The binder studied here, an antibody Fv, covers a mostly helical surface of 4-carboxymuconolactone decarboxylase from Pseudomonadota, along with the tail at the end of that protein's chain. Everything said about binding, including each structure and ranking, comes from computational prediction and not from measurement.

Target sequence: MQDEQYQQGLSTRREVMGDAFVDRALAGTTPFTQPIQDHISRNAWGDVWQREGLDRKTRSLVTVAMLTALGKQHELKGHLRGALNNGATVQELQEVLLHAAVYCGIPASVDAFRTAAEVIDGA

Starting antibody: VH: QVQLQESGPGLVKPSETLSLTCTVSGGSLLGDGEYLTWIRQSPGKGLEWIGHINDDGFTFYNPSLKSRLTISIDTSKTQFSLKLSSVTAADTAIYYCVRVEKKKGRRIWGQGTMVTVSS VL: DIQMTQSPSSLSASVGDRVTITCQASQDIKNKLNWYQQKPGKAPKLLIYDATNLQTGVPSRFSGSGSGTDFTFTISSLQPEDIATYFCQHKLYIPSAFGGGTKVEIK

Co-folded model of the target and the binder:
């Protein structure tokens, strides 16, 4: 790992998504999936997430909304946790998912609510 | 049978990092429907949920503590850890690790370890 | 975040008395509430889960009732071994929270 952009990206990824999440993502990487993991750390986390035009909480909420619209439940689960880690409240997540129901469709929002309920379970 | 034991220094100086380890014996560290949790108890705030790792391995922190808090696991040592940075006297408490077994409807508590923050 | 208000903070009662402790949640938590007993120097012990369900091995004199925001814990006939502090905890969603506790003593 010689690329400074990659290293900065990985550090930010850990700060937002958590060490356990990143460790699992990296441990699950194969030669086939290595290029996409490198791209994620370098170009999402090492580039866009480094920009100061939106704070990290806002970036996480926007990401939750987009993943809800795309129906990407695996990625959504991680970013719901990341949003909470960045200071989003359960109420703010509820509002984002309700908003998505209006603009992205009720089925997508219901699926996202189901995923969010698992994430926020008080245990 | 599963048992939990907290360990760590009983005295921590202000501004330093409190570091605790929970060792899980008599079973696996984490399974389906099982959560590992830190709870503390102080005279000022009573029982307070610090955070947990859910059965998918995601960590969640009490918003009041999260800027100073790291919770982690080491599956090779069957250990569950807590680090709390920049401690003050308000962090003086008995710290408990707790295993929540949702499918069995039970909660297994460690004995607790007293941590005092004092010069 | 959901706050739990527990009352009274302490009580004294005679052996055989009916003892009642209440918890109020700041918002609807359905039945997602636990009751714990803590004896001096010991960790809390789960007595009742999901508001009304008695944990295995817990004597039948302990019971819980309520849903939504108002919950009640009852000891039907107080025994000497029931001297302890009792806590409620909501577990609806994170962050979970405990009531302030009720210290029960025998007079």
């Amino acid at each position: 790992m010689q690329d400074e952009q990659y290293q900065q990206g990985l550090s930010t990824r850990r700060e937002v998504m958590g060490d356990a999440f990143v460790d699992r993502a990296l441990a699950g990487t194969t030669p086939f999936t290595q290029p996409i993991q490198d791209h994620i750390s370098r170009n999402a986390w090492g580039d866009v997430w480094q920009r100061e035009g939106l704070d990290r909480k806002t970036r996480s909420l926007v990401t939750v909304a987009m993943l809800t619209a795309l129906g990407k439940q695996h990625e959504l689960k991680g970013h719901l946790r990341g949003a909470l880690n960045n200071g989003a409240t359960v109420q703010e997540l509820q509002e984002v998912l309700l908003h998505a129901a209006v603009y992205c469709g009720i089925p997508a929002s219901v699926d996202a609510f189901r995923t969010a309920a698992e994430v926020i379970d008080g245990a | 049978q599963v048992q939990l034991q907290e360990s760590g220094p009983g005295l921590v100086k202000p501004s330093e990092t409190l570091s605790l380890t929970c060792t899980v014996s008599g079973g696996s560290l984490l399974g389906d429907g099982e959560y590992l949790t830190w709870i503390r108890q102080s005279p000022g705030k009573g029982l307070e949920w610090i955070g947990h790792i859910n059965d998918d391995g995601f960590t969640f922190y009490n918003p009041s503590l999260k800027s100073r808090l790291t919770i982690s696991i080491d599956t090779s040592k069957t250990q569950f850890s807590l680090k709390l940075s920049s401690v003050t006297a308000a962090d003086t408490a008995i710290y408990y690790c707790v295993r929540v077994e949702k499918k069995k409807g039970r909660r297994i508590w460690g004995q607790g370890t007293m941590v005092t923050v004092s010069s | 975040d959901i706050q739990m208000t527990q009352s009274p903070s302490s009580l004294s009662a005679s052996v055989g008395d009916r003892v009642t402790i209440t918890c109020q949640a700041s918002q609807d938590i359905k039945n997602k509430l636990n009751w714990y007993q803590q004896k001096p120097g010991k960790a809390p012990k789960l007595l009742i889960y999901d508001a009304t369900n008695l944990q295995t091995g817990v004597p039948s004199r302990f019971s819980g009732s309520g849903s939504g925001t108002d919950f009640t814990f009852t000891i039907s006939s107080l025994q000497p071994e029931d001297i302890a502090t009792y806590f409620c905890q909501h577990k609806l969603y994170i962050p979970s929270a405990f009531g302030g506790g009720t210290k029960v003593e025998i007079k």

Numbering runs sequentially along each chain, without an antibody numbering scheme. Binder residues are marked heavy-chain or light-chain, and all others belong to the target. At the outset, heavy-chain CDR-H2 lies against Phe21, Arg24, Lys77 and Arg81, while light-chain CDR-L3 meets the tail from Ile120 to Ala123. Each candidate is compared with the template, the best design so far.

Q: What happens on changing heavy-chain asparagine 54 to aspartate?

A: The candidate ranks higher and becomes the template. The asparagine in CDR-H2 has no stable partner, whereas aspartate forms a salt bridge with Arg81, as heavy-chain Asp56 now does too. Negative charge appears to suit this basic patch.

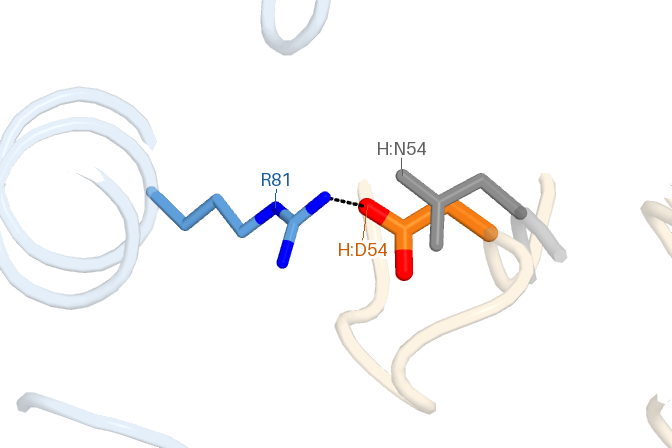
Heavy-chain asparagine 54 to aspartate beside Arg81, with the old side chain gray, the new one orange and the target blue. Here and below, any dashes link polar atoms that lie close in one sampled model; the discussion ignores those that don't recur across predictions.

Q: How does the design respond to heavy-chain tyrosine 35 to leucine, glycine 57 to arginine and valine 100 to isoleucine?

A: It outperforms the template in silico, and all three mutations carry forward. Where glycine only grazes the target, heavy-chain Arg57 rests against Ala20 and Arg24 and makes a main-chain hydrogen bond with Phe21. That may outweigh its like charge near Arg24, though no mutation is tested alone. Heavy-chain Leu35 gives up the tyrosine's packing on Ala123, and heavy-chain position 100 stays marginal.

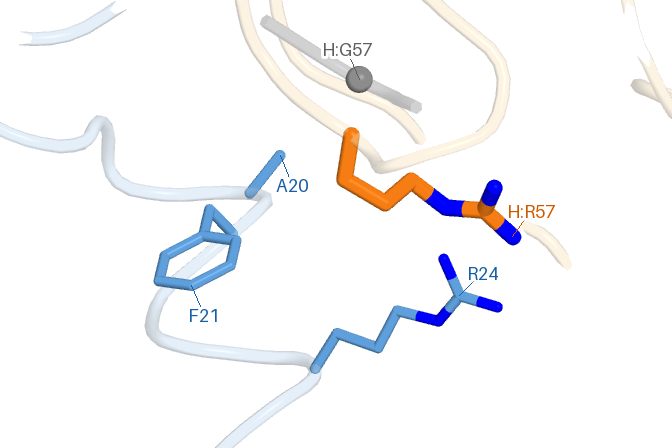
Heavy-chain glycine 57 to arginine, with target Ala20, Phe21 and Arg24.

Q: What about light-chain lysine 30 to tyrosine?

A: The ranking hardly moves, and the template stays. Neither side chain at this CDR-L1 position holds a lasting contact with the target.

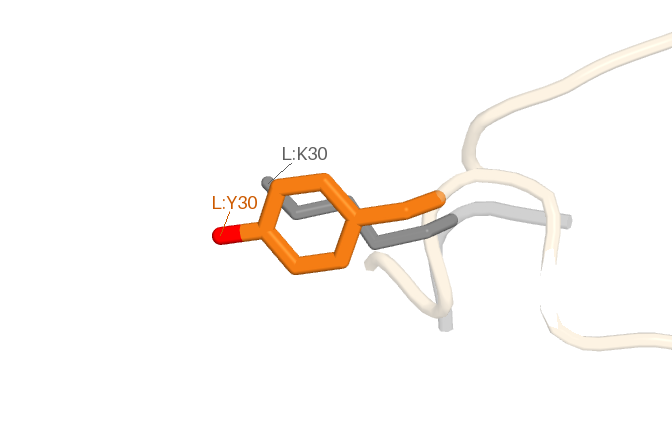
Light-chain lysine 30 to tyrosine, with no target residue near enough to draw.

Q: What follows from heavy-chain leucine 30 to isoleucine and arginine 57 to glycine, plus light-chain isoleucine 94 to proline?

A: This candidate ranks far lower. Heavy-chain Gly57 surrenders the arginine's packing and its bond to Phe21. Light-chain Pro94, which lacks a backbone NH, loses the main-chain hydrogen bond with Ile120. Either loss could matter, while heavy-chain position 30 remains off the interface.

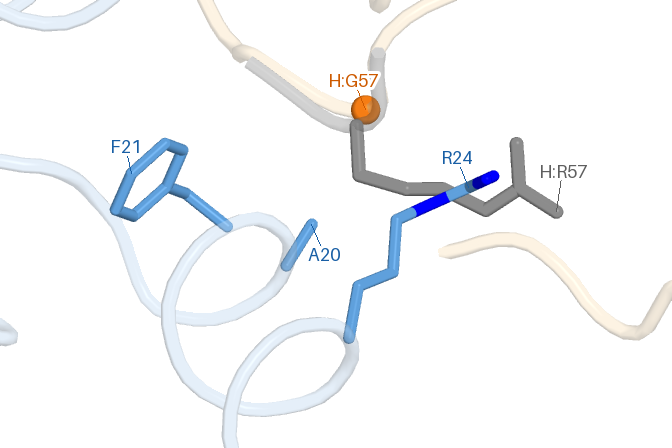
Heavy-chain arginine 57 to glycine, with target Ala20, Phe21 and Arg24.

Q: How does heavy-chain isoleucine 100 to valine fare with light-chain lysine 91 to tryptophan and tyrosine 93 to phenylalanine?

A: The combination underperforms in silico. Light-chain Trp91 extends the lysine's packing to Asp121, but neighboring light-chain Leu92 loses its backbone bond to Gly122. The other two positions keep their contacts, so the bulky ring may be disturbing the fit of CDR-L3.

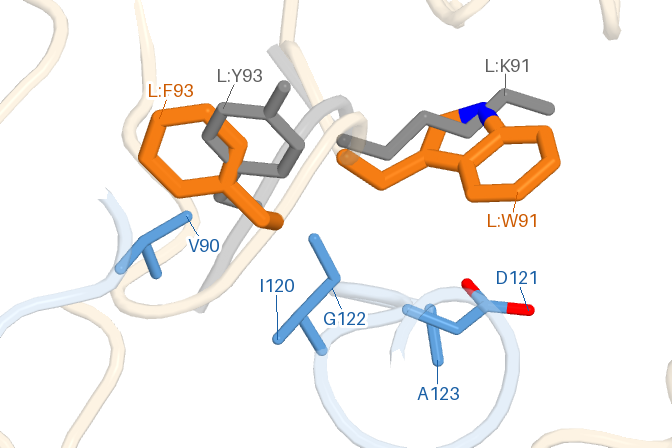
Light-chain lysine 91 to tryptophan and tyrosine 93 to phenylalanine, with target Val90 and Ile120 through Ala123.

Q: And heavy-chain lysine 102 to serine and arginine 107 to glycine, with light-chain isoleucine 94 to arginine?

A: The design ranks much lower. In CDR-H3, glycine cannot replace the hydrogen bond from heavy-chain Arg107 to the Ala123 backbone, and heavy-chain position 102 is peripheral before and after. Light-chain Arg94 trades the main-chain bond with Ile120 for bonds to the backbone of Val119 and Asp121. The blame cannot be apportioned.

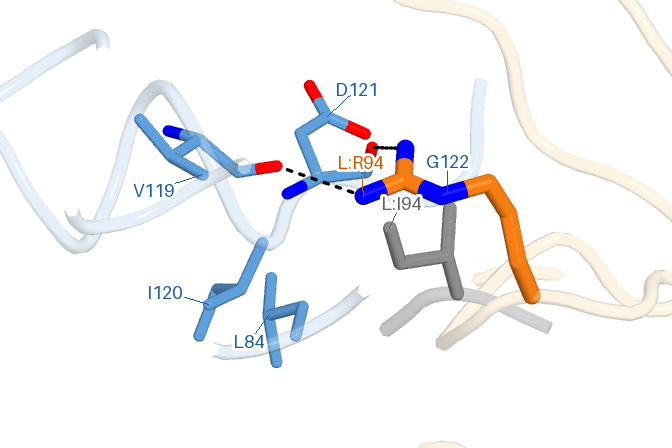
Light-chain isoleucine 94 to arginine, with target Leu84 and Val119 through Gly122.

Q: What comes of light-chain tyrosine 93 to valine and isoleucine 94 to proline?

A: In silico, the pair underperforms. The shorter valine still meets Ile120 but no longer reaches Val90. Proline lies against Ile120 and Gly122, again without the backbone bond. Both changes plausibly loosen the modelled hold on the tail.

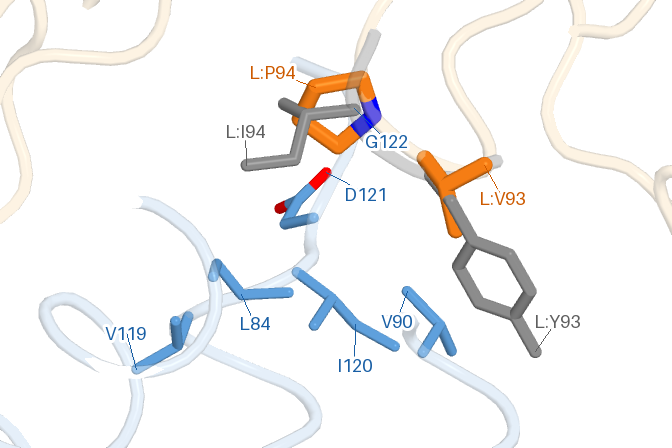
Light-chain tyrosine 93 to valine and isoleucine 94 to proline, with target Leu84, Val90 and Val119 through Gly122.

Q: What does light-chain tyrosine 93 to phenylalanine do alone?

A: It ranks level with the template and is not kept. Both rings cover Val90 and Ile120, so the hydroxyl seems dispensable. The earlier decline involving this mutation probably comes from its companions.

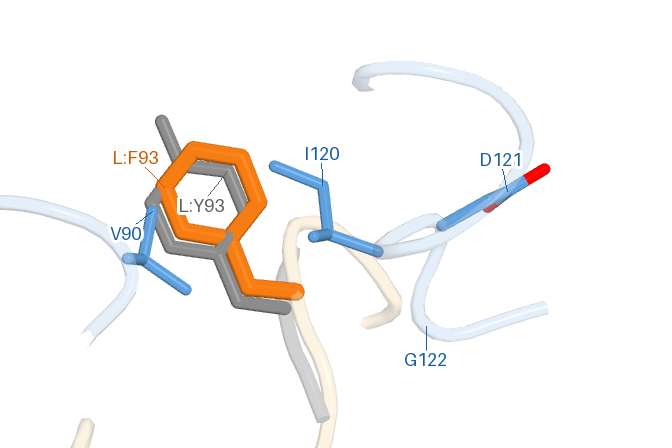
Light-chain tyrosine 93 to phenylalanine, with target Val90 and Ile120 through Gly122.

Q: How about heavy-chain phenylalanine 58 to glutamine?

A: A lower rank results. The ring nestles among Met17, Phe21, Gly78 and Arg81, while glutamine retains only Phe21. A flexible polar side chain seems a poor substitute for a flat hydrophobic face here.

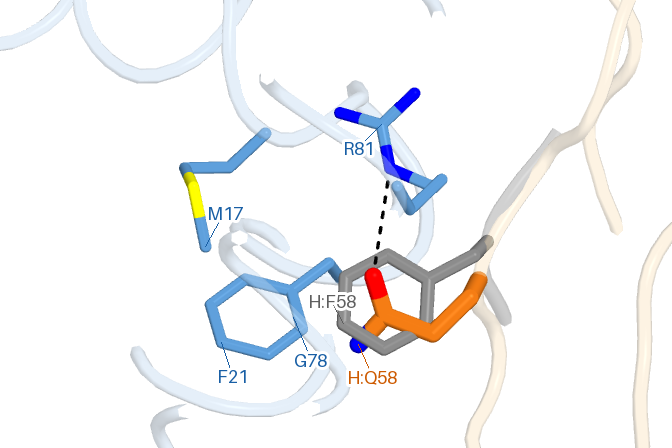
Heavy-chain phenylalanine 58 to glutamine, with target Met17, Phe21, Gly78 and Arg81.

Q: Where do heavy-chain phenylalanine 58 to tyrosine and threonine 59 to aspartate lead?

A: Together they outperform the template by a wide margin in silico and give the new template. The ring exchanges Met17 for Lys77. Threonine merely brushes Asn85, but heavy-chain Asp59 engages Arg81 through a salt bridge and a backbone hydrogen bond. Heavy-chain Asp54 switches from Arg81 to Lys77, so each of these basic residues has an acidic partner.

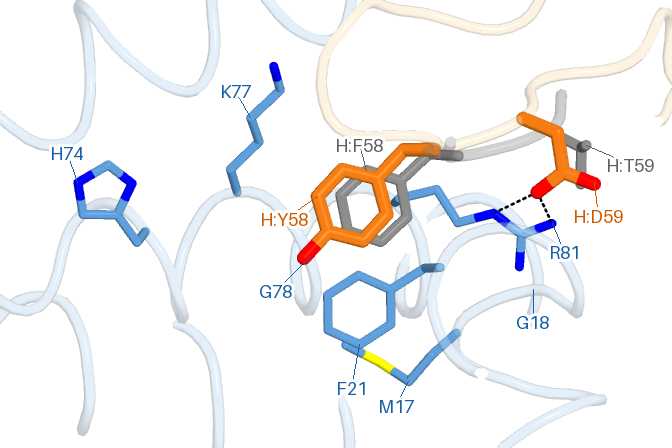
Heavy-chain phenylalanine 58 to tyrosine and threonine 59 to aspartate, with target residues including Phe21, Lys77 and Arg81.

Q: What is the effect of heavy-chain aspartate 59 to isoleucine with light-chain tyrosine 93 to valine?

A: The candidate ranks far lower. Isoleucine forms neither of the aspartate's bonds with Arg81, and heavy-chain Asp54 and Asp56 turn toward that arginine, losing contacts with Lys77. Light-chain Val93 again falls short of Val90.

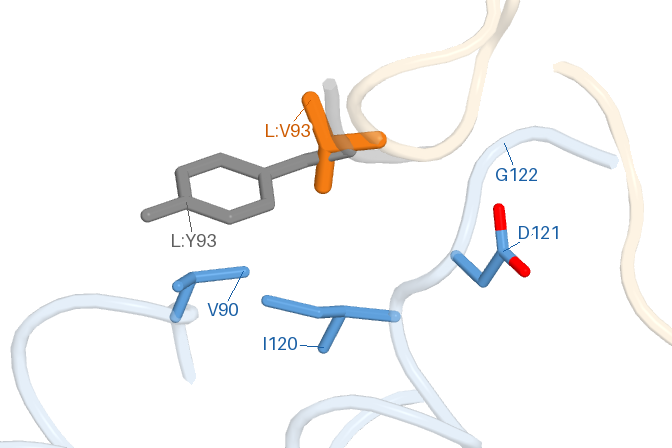
Light-chain tyrosine 93 to valine, with target Val90 and Ile120 through Gly122.

Q: What if heavy-chain aspartate 59 to isoleucine is paired with light-chain lysine 32 to leucine?

A: This too underperforms heavily in silico. The same rearrangement around Arg81 and Lys77 appears. Light-chain position 32 has no stable target contact in either form, which points to the missing aspartate as the likely cause.

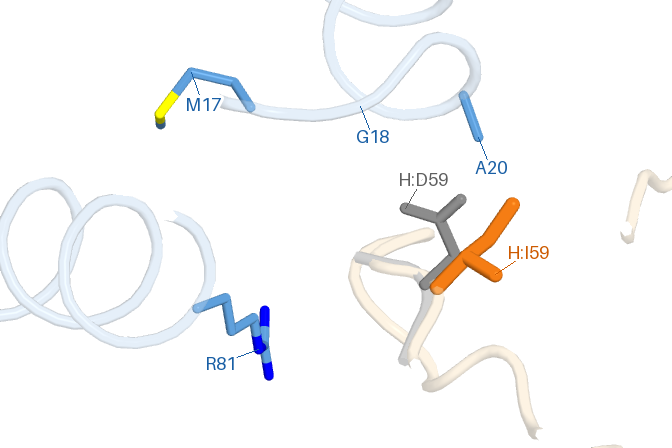
Heavy-chain aspartate 59 to isoleucine, with target Met17, Gly18, Ala20 and Arg81.

Q: How do heavy-chain aspartate 59 to threonine and light-chain lysine 91 to arginine and isoleucine 94 to valine compare?

A: They rank far below the template. Both light-chain replacements preserve their backbone bonds, although the arginine stops packing against Gly122. Threonine loses the bonds to Arg81, and heavy-chain Asp54 lets go of Lys77. The lost charge is again the leading suspect.

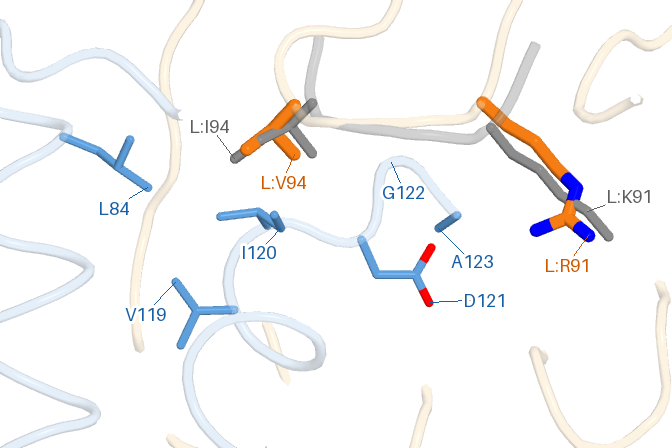
Light-chain lysine 91 to arginine and isoleucine 94 to valine, with target Leu84 and Val119 through Ala123.

Q: What about heavy-chain tyrosine 58 to phenylalanine with light-chain lysine 30 to tyrosine?

A: The two designs rank about equally, so the template stands. The ring keeps Phe21, Lys77 and Gly78, swapping Arg81 for His74, and light-chain Tyr30 remains out of contact. This suggests that heavy-chain Asp59 supplies most of the earlier large gain.

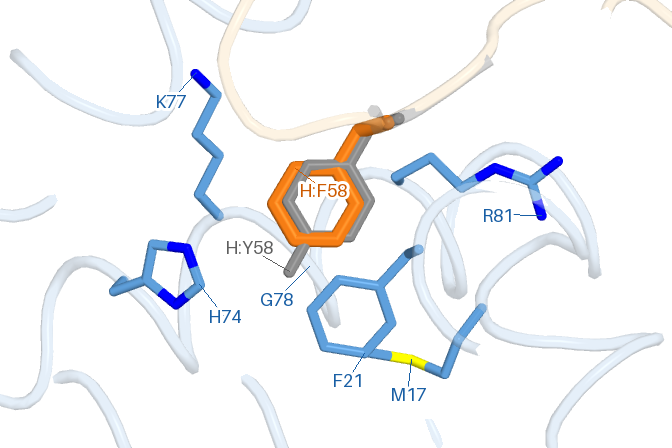
Heavy-chain tyrosine 58 to phenylalanine, with target residues including Phe21, His74, Lys77 and Arg81.

Q: What results from light-chain lysine 30 to tyrosine and isoleucine 94 to asparagine?

A: The rank is essentially unchanged, and neither mutation is kept. The tyrosine still has no partner. Asparagine gives up the isoleucine's packing and bond with Ile120 but hydrogen-bonds to the backbone of Asp121 and Ala123. New contacts with Ala123 from both chains may help compensate.

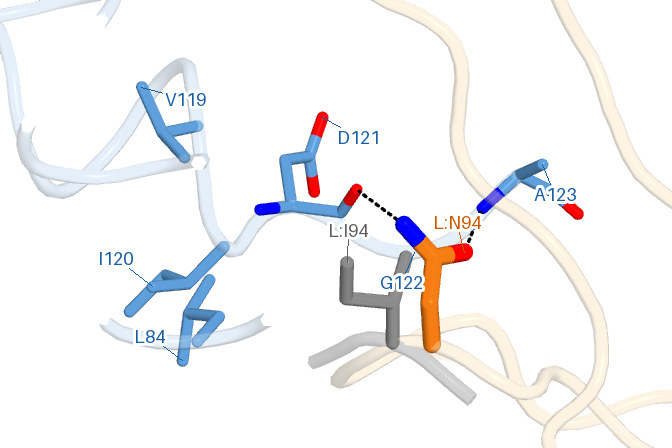
Light-chain isoleucine 94 to asparagine, with target Leu84 and Val119 through Ala123.

Q: What happens with heavy-chain tyrosine 58 to glutamine and phenylalanine 60 to valine?

A: The design underperforms badly in silico. Glutamine loses Lys77 and Gly78, and valine keeps Arg81 but cannot reach Val119. Added contacts with Asn85 apparently do not make up for removing both rings.

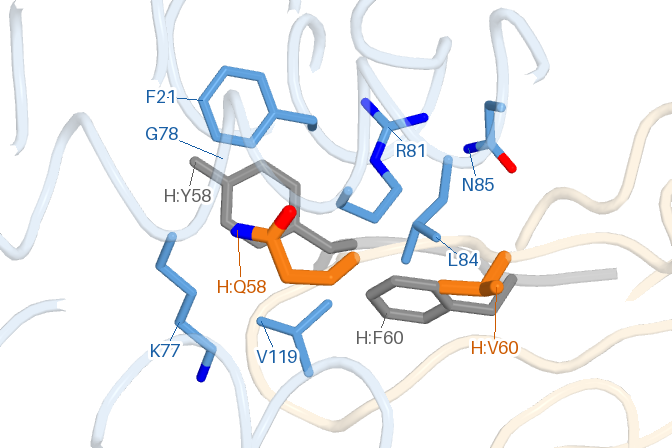
Heavy-chain tyrosine 58 to glutamine and phenylalanine 60 to valine, with target residues including Phe21, Lys77, Arg81 and Val119.

The best design overall carries heavy-chain Leu35, Asp54, Arg57, Tyr58, Asp59 and Ile100, with the light chain unchanged. It ranks far higher than the start, and its interface is predicted with confidence.

Final antibody: VH: QVQLQESGPGLVKPSETLSLTCTVSGGSLLGDGELLTWIRQSPGKGLEWIGHIDDDRYDFYNPSLKSRLTISIDTSKTQFSLKLSSVTAADTAIYYCVRIEKKKGRRIWGQGTMVTVSS VL: DIQMTQSPSSLSASVGDRVTITCQASQDIKNKLNWYQQKPGKAPKLLIYDATNLQTGVPSRFSGSGSGTDFTFTISSLQPEDIATYFCQHKLYIPSAFGGGTKVEIK

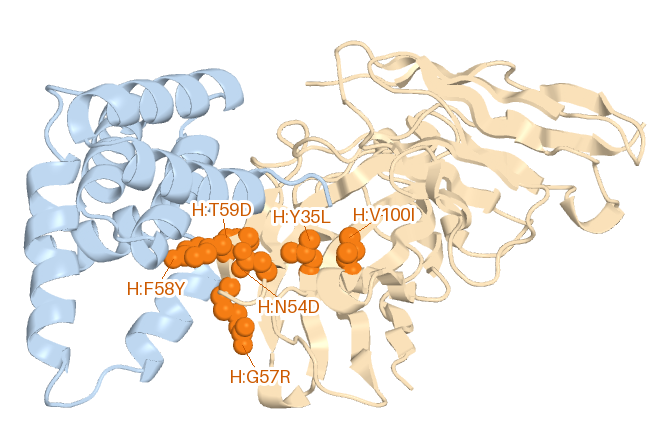
The final complex, with the target pale blue, the binder pale orange and the side chains that differ from the start as orange spheres.

For this target, the predictions favor an acidic, aromatic CDR-H2. Aspartates at heavy-chain positions 54, 56 and especially 59 answer Lys77 and Arg81. Heavy-chain position 58 wants either phenylalanine or tyrosine against Phe21 and Gly78. Heavy-chain Arg57 and Phe60 look worth keeping, although neither is tested alone.

At the tail, the predictions favor a ring at light-chain position 93 spanning Val90 and Ile120, with hydrogen bonds to the target's backbone from CDR-L3 and heavy-chain Arg107. Light-chain position 94 accepts isoleucine or asparagine, and tyrosine at light-chain position 30 adds nothing. The clearest things to avoid are removing the charge at heavy-chain position 59 and the ring at 58. Light-chain Trp91, Val93 and Pro94 also warrant caution, since they appear only in combinations that rank lower.